Shaping a minibinder for an AraC effector-binding domain

A tryptophan, the bulkiest of side chains, sits among tyrosines and phenylalanines at the binding site of our target, an AraC effector-binding domain-containing protein from Burkholderiales. Every structure and outcome here comes from a computer prediction, with nothing measured at the bench.

Target sequence: MQRPTQPTGAGARTAVRPDRLATVPTQPVLRVLTATARGMVDHTMTRAARQAFDELMGAVGRAGLMPQVATCMAFAPDQPRSADDRECRYVAGVLFGHALHLQQGQAFEPEVPLSGSLAWHTIAPGRFAVFTHRGPYHTLFQAWQVIYRDWLPTSGETLRNAPPMELCLNDASITPPEDLVTEVWIPVA

Starting binder sequence: MSKREENEERLFSFIEKKSKRKIKKVREKEDEEDAEILLFALFLIYALYYEEFKKNIDDETLEKIIS

Folding the sequences together gives this model.
Amino acid sequence: MQRPTQPTGAGARTAVRPDRLATVPTQPVLRVLTATARGMVDHTMTRAARQAFDELMGAVGRAGLMPQVATCMAFAPDQPRSADDRECRYVAGVLFGHALHLQQGQAFEPEVPLSGSLAWHTIAPGRFAVFTHRGPYHTLFQAWQVIYRDWLPTSGETLRNAPPMELCLNDASITPPEDLVTEVWIPVA
Amino acid sequence: MSKREENEERLFSFIEKKSKRKIKKVREKEDEEDAEILLFALFLIYALYYEEFKKNIDDETLEKIIS
């Protein structure tokens, strides 16, 4: 659906809007436990993503922390230089407990042995436009297309120099694909 | 249609076409659970192409991305 060229009348077709605006505060600092892998091949980082998530979830499992995982997430902090970019990073992450609700509670940052690529990553403070996508991950491209083709050009917002993020709000291993919920967080000024 | 609008359409068409081909390949090669992880990762990467478009949409930048 192409919204920027549609007439704006009484309820016919409305401008695309985020489902909500969120603010990540400067304090307390919001951190995610991450694992990182590198390599884009033929415009995709699927191999790096598998490597990063395997390392991350293996470490979380060995630490006995799977019950404390609130959300899995990912971001890619580098701009690809070409279709085959061996340096381009994929970062997989987990948010524990009440991490996204810091204003109402303490951040939960359990002790984890940091080996391999494991690290604590600070989520950039500031405003985010949040878009909720429901459905199988193969339909996620529609959400990204709506955000950049339909929303951003007419939104009045300016992108911040921080990576956008995909957050998995429910567990793909036990959730039917049509019921998967993914949030896309777009950093705005 | 302006040159900028032409480049926008070329980028979005490239991303859509590449995405459809990659989805098919992943589903053919991977079991369903592994495929979902790979598909989740796929679309995060296409955000980077949209971001580059918003910063530097010209012929040279577009050709770098779609080549």

The 67-residue binder has three helices. Its second lies across the site, reaching the target's W144, while its first touches the target's H43, H138 and F141. Each mutant is built on the current lead, initially this starting design, and compared with it.

What happens when the binder receives E36A, F43Y and L48I? It is predicted to bind far more weakly, and the replacements are dropped. No reliable pose emerges. Binder F43 normally rests against target H138, L140 and F141, where an added hydroxyl may fit poorly, but lost packing on target Y137 or P80 from the other replacements could also matter.

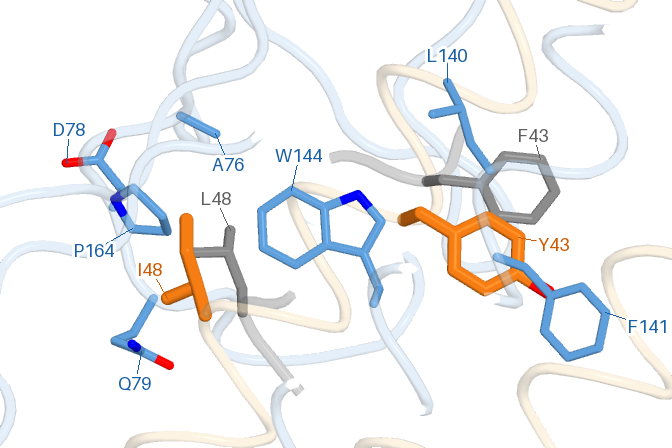
F43Y and L48I near target L140, F141 and Q79, with old side chains gray, new ones orange and target residues blue. Only one of the repeated predictions is pictured each time, with dashes for its possible hydrogen bonds; a bond that most other predictions lack is treated as absent in the text.

How about K22N, D34E and I37Y? These are expected to reduce affinity, so the starting design stays. Binder D34 forms a salt bridge with target R50, and binder I37 leans on target F53. Longer side chains might upset that fit, though the mutant's placement is too uncertain to tell.

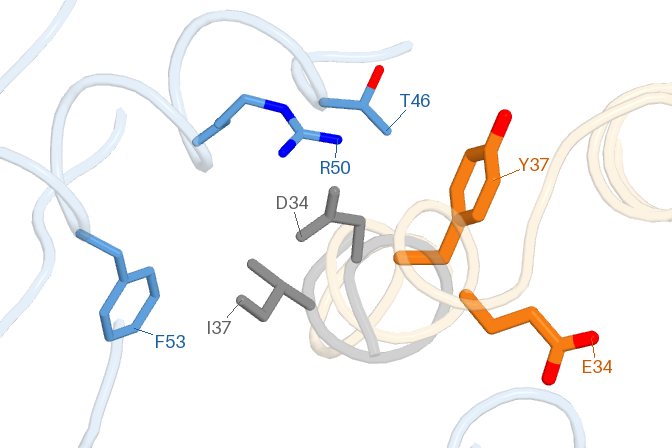
I37Y and D34E beside target T46, R50 and F53.

Where do E36Q, F40R and E52L take the binder? They are predicted to boost binding, and this mutant becomes the current lead. Binder Q36 keeps the contact with target Y137, while R40, like the phenylalanine before it, lies against target F53, Y137 and C168. Binder L52 settles on target Q79 and P80, where glutamate only grazed Q79. Shedding acidic groups near target E166 and D78 may help, but the credit is shared.

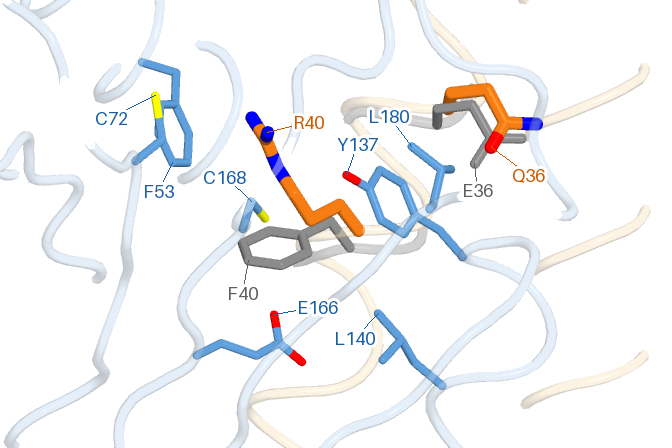
F40R and E36Q with target F53, Y137, E166 and C168.

What follows from L52H and K64L? A large loss of affinity is expected, and neither is kept. Binder K64 hardly meets the target, so suspicion falls on the polar histidine replacing a leucine that covers target P80. Without a dependable pose, that remains an inference.

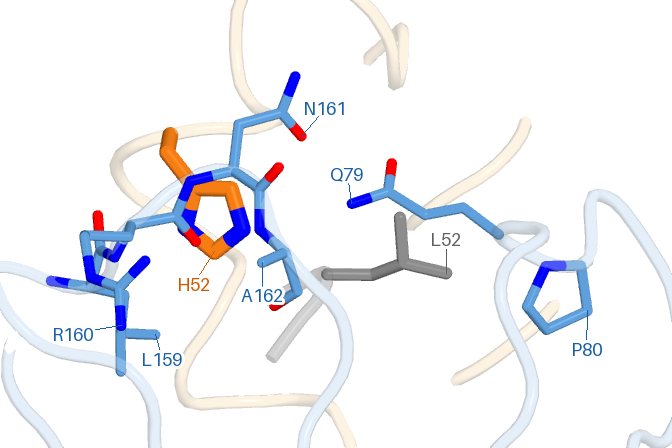
L52H near target Q79 and P80.

How does the current lead respond to L42M and K55R? The pair is predicted to diminish binding sharply and is set aside, with no convincing complex to inspect. Binder L42 sits against target T44 and T46, and binder K55 hydrogen-bonds to the backbone of target R160. Both replacements keep the general chemistry but extend the reach, so shape may be the difficulty.

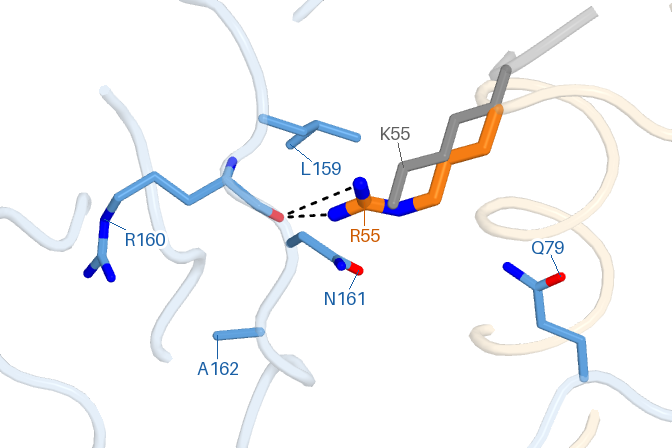
K55R beside target L159, R160 and N161.

What do S19A, L48M and Y50L bring? This mutant is predicted to bind more weakly and goes no further. Binder A19 still touches target F141, and M48 adds target D78 to its neighbors. Binder L50 preserves the packing on target W144, Q145 and Y148 but gives up tyrosine's hydrogen bond to Q145. With so much retained, the contacts offer no clear cause.

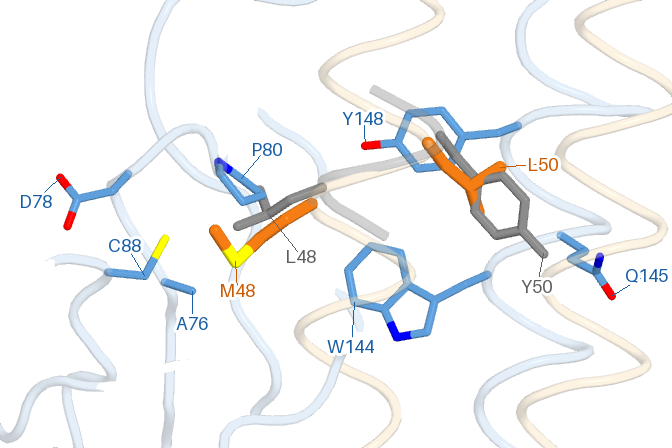
L48M and Y50L with target A76, P80, W144 and Y148.

And E16I, L38V and I45L? Affinity is expected to fall steeply, leaving the current lead in place. The mutant has no trustworthy pose. In the lead, binder L38 packs against target T46 and R50, and binder I45 against target M40 and M45. Shortening one or moving the branch of the other could spoil a close fit.

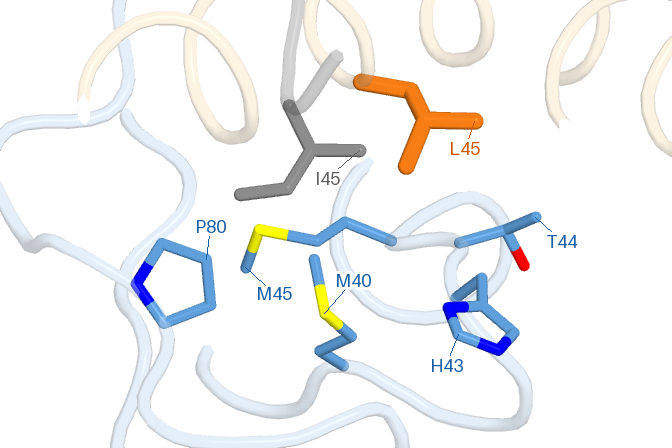
I45L among target M40, H43 and M45.

What comes of F12I, K18Q and L42A? They are predicted to diminish binding greatly and are not adopted. The binder gives up a ring against target R149, the charge that pairs with target D42, and bulk beside target T44 and T46. No firm pose shows which loss counts.

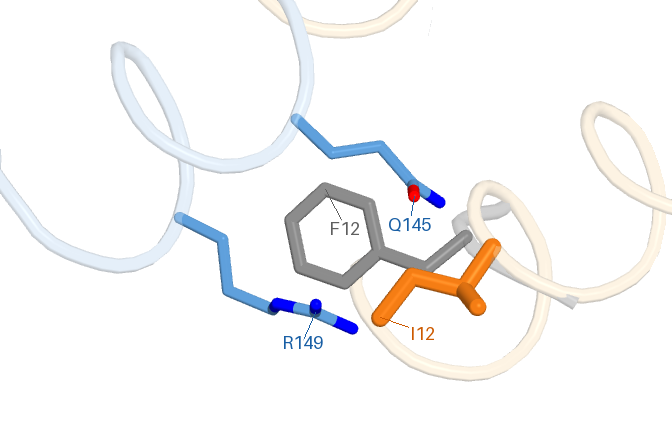
F12I next to target Q145 and R149.

What if the binder takes L44F and L48F? Weaker binding is predicted, so both leucines stay. Binder F44 keeps most of leucine's partners, including target A74, F75 and Y90, and F48 reaches target M40 and M45. Meanwhile binder I45 loses those same methionines, suggesting that the added bulk displaces a useful neighbor.

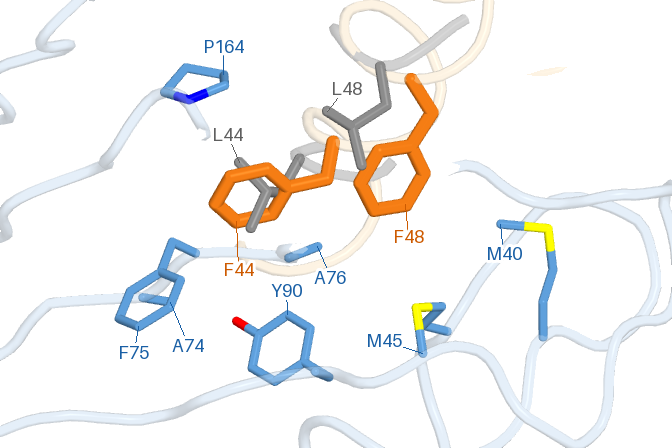
L44F and L48F with target M40, M45, F75 and Y90.

How do R40M, E51Y and K54M fare? They are expected to reduce affinity substantially and are discarded. All three remove charges, including that of binder K54, which hydrogen-bonds to the backbone of target Y148. Methionine cannot supply that side-chain bond, but the pose is too doubtful to single out a cause.

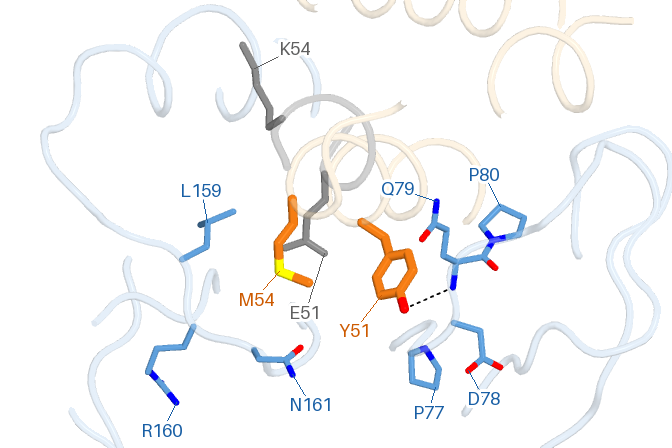
E51Y and K54M near target Q79, L159 and R160.

What is the effect of F14L, F43S and K55I? The mutant is predicted to bind more weakly, and the current lead stands. Binder L14 still meets target H43. Binder S43 gains a hydrogen bond to target E166 but lets go of H138 and F141, while binder I55 loses steady contact with the target. The new bond apparently cannot repay those losses.

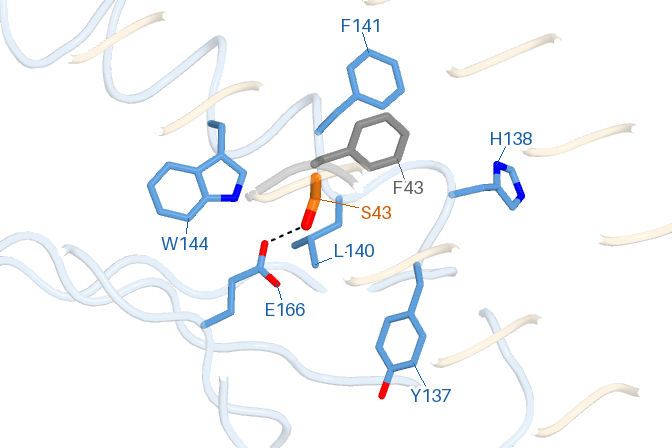
F43S with target H138, L140, F141 and E166.

What about E30V, L39A and L42I? A large drop in affinity is expected, so none carries forward. The pose is unresolved, but valine cannot keep binder E30's salt bridge to target R50, and alanine offers little to cover target Y137 and H138. Isoleucine also branches closer to the backbone, possibly crowding target T44.

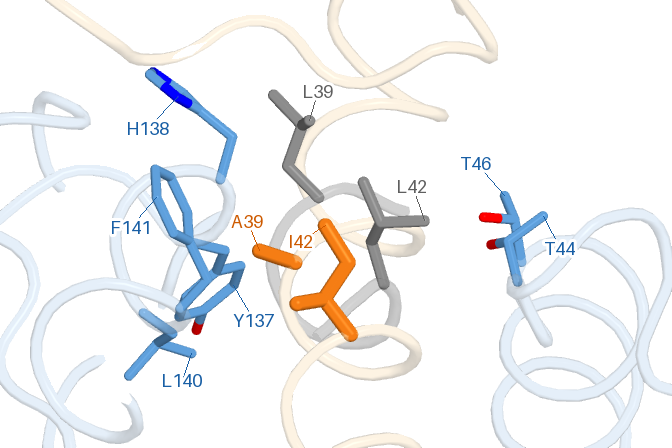
L39A and L42I beside target T44, T46, Y137 and H138.

What happens with K22L, L42A and E51H? They are predicted to boost binding greatly, and the mutant becomes the current lead. Binder E51 only packed on target Y148 and L159. H51 adds packing on target P164 and P187 and hydrogen-bonds to Y148 and the backbone of R160 and A162. Its compact ring, able to donate and accept hydrogen bonds, is the likeliest source of the gain, though it is not tested alone.

Binder L22 loses lysine's bonds to target D42, and binder A42 keeps target T44 while releasing T46. L42A also appeared in a much poorer mutant, so a group's result need not describe each member.

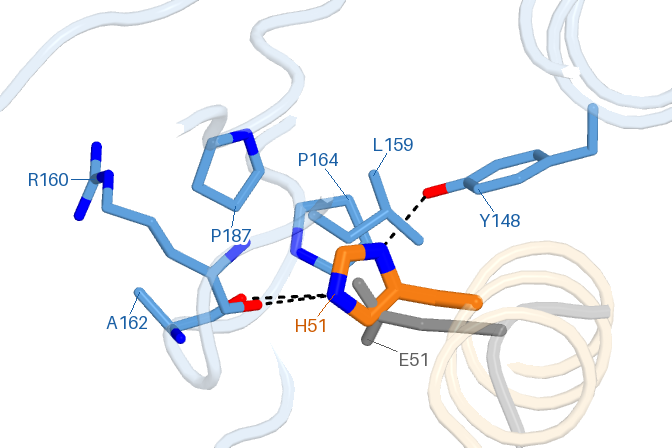
E51H among target Y148, R160, A162, P164 and P187.

How do L39Y and Y50L play out? The pair is expected to enhance affinity and joins the current lead. Binder Y39 spans target Y137 and H138, where leucine had come to touch only H138, and a broad ring plausibly suits these aromatic neighbors. Binder L50 retains target W144, Q145 and Y148. Unlike in the earlier Y50L mutant, the outgoing tyrosine has no hydrogen bond to Q145 to lose.

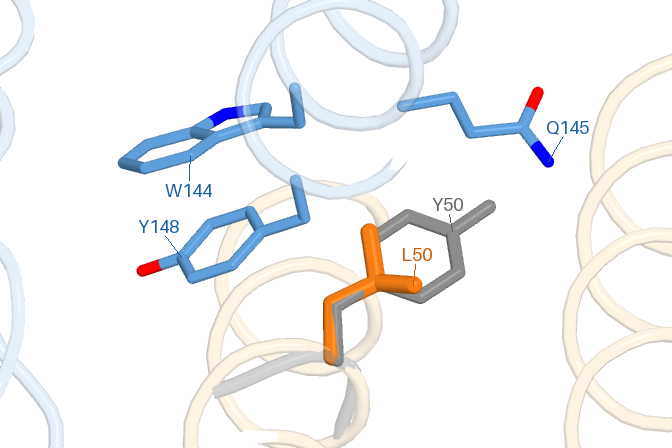
Y50L against target W144, Q145 and Y148.

What do R4K, A35Q and A47G do? Predicted binding is essentially unchanged, and the current lead is retained. Binder positions 4 and 35 make no lasting target contact before or after. Binder G47 only brushes target W144, which alanine packed against, and binder R40 loses a salt bridge it has formed with target E166, yet the combination shows no clear cost.

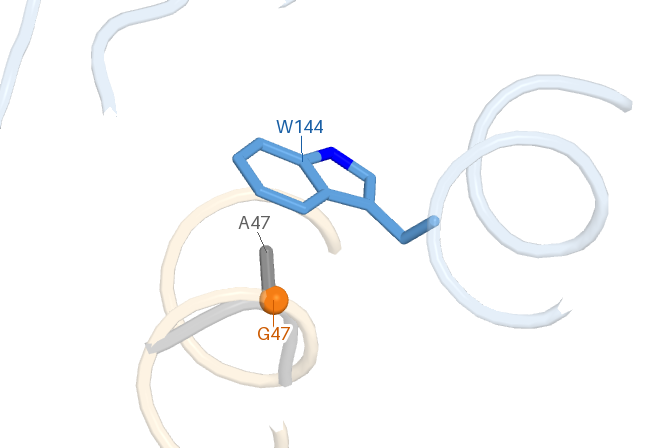
A47G beside target W144.

What results from F43I, K55Q and I57A? The mutant is predicted to bind much more weakly and is not kept. Binder I43 still touches target H138, L140 and F141, and Q55 hydrogen-bonds to the backbone of target R160, but binder A57 loses target Q79. The R40 salt bridge also disappears, as it did without clear cost in the previous mutant. The contacts explain little of so large a decline.

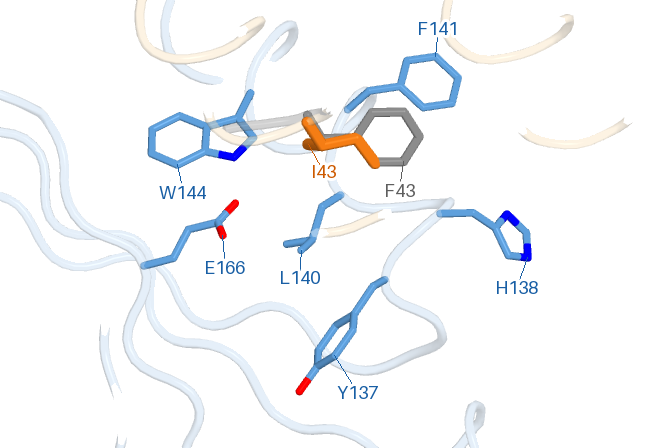
F43I with target H138, L140, F141 and W144.

The best design overall carries K22L, E36Q, L39Y, F40R, L42A, Y50L, E51H and E52L. It has a confidently modelled interface and is predicted to bind far more tightly than the start.

Final binder sequence: MSKREENEERLFSFIEKKSKRLIKKVREKEDEEDAQILYRAAFLIYALYLHLFKKNIDDETLEKIIS

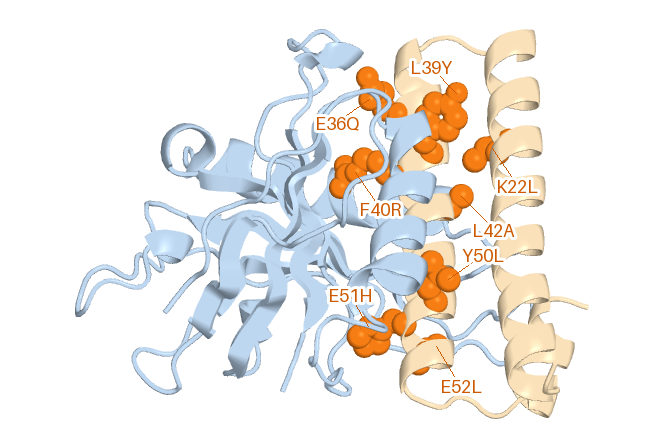
The final complex, with the target pale blue, the binder pale orange and the side chains that differ from the start as orange spheres.

So what does this target want? The predictions favor a second helix that combines close packing with well-placed polar groups. Binder Y39 and F43 offer rings to target Y137, H138 and F141, and binder L44, I45, L48, L50 and L52 supply medium-sized nonpolar side chains, with a small alanine accepted at 42. Histidine at binder position 51 reaches target Y148 and the nearby loop backbone, flanked by lysines at 54 and 55. Neutral Q36 rests on target Y137, while binder K18, D34 and R40 pair with target D42, R50 and E166.

The predictions argue against phenylalanines at both 44 and 48, and every mutant that replaces binder F43, L48 or K55 fares worse. Because these replacements all come in groups, treat the preferences as guides to check one position at a time.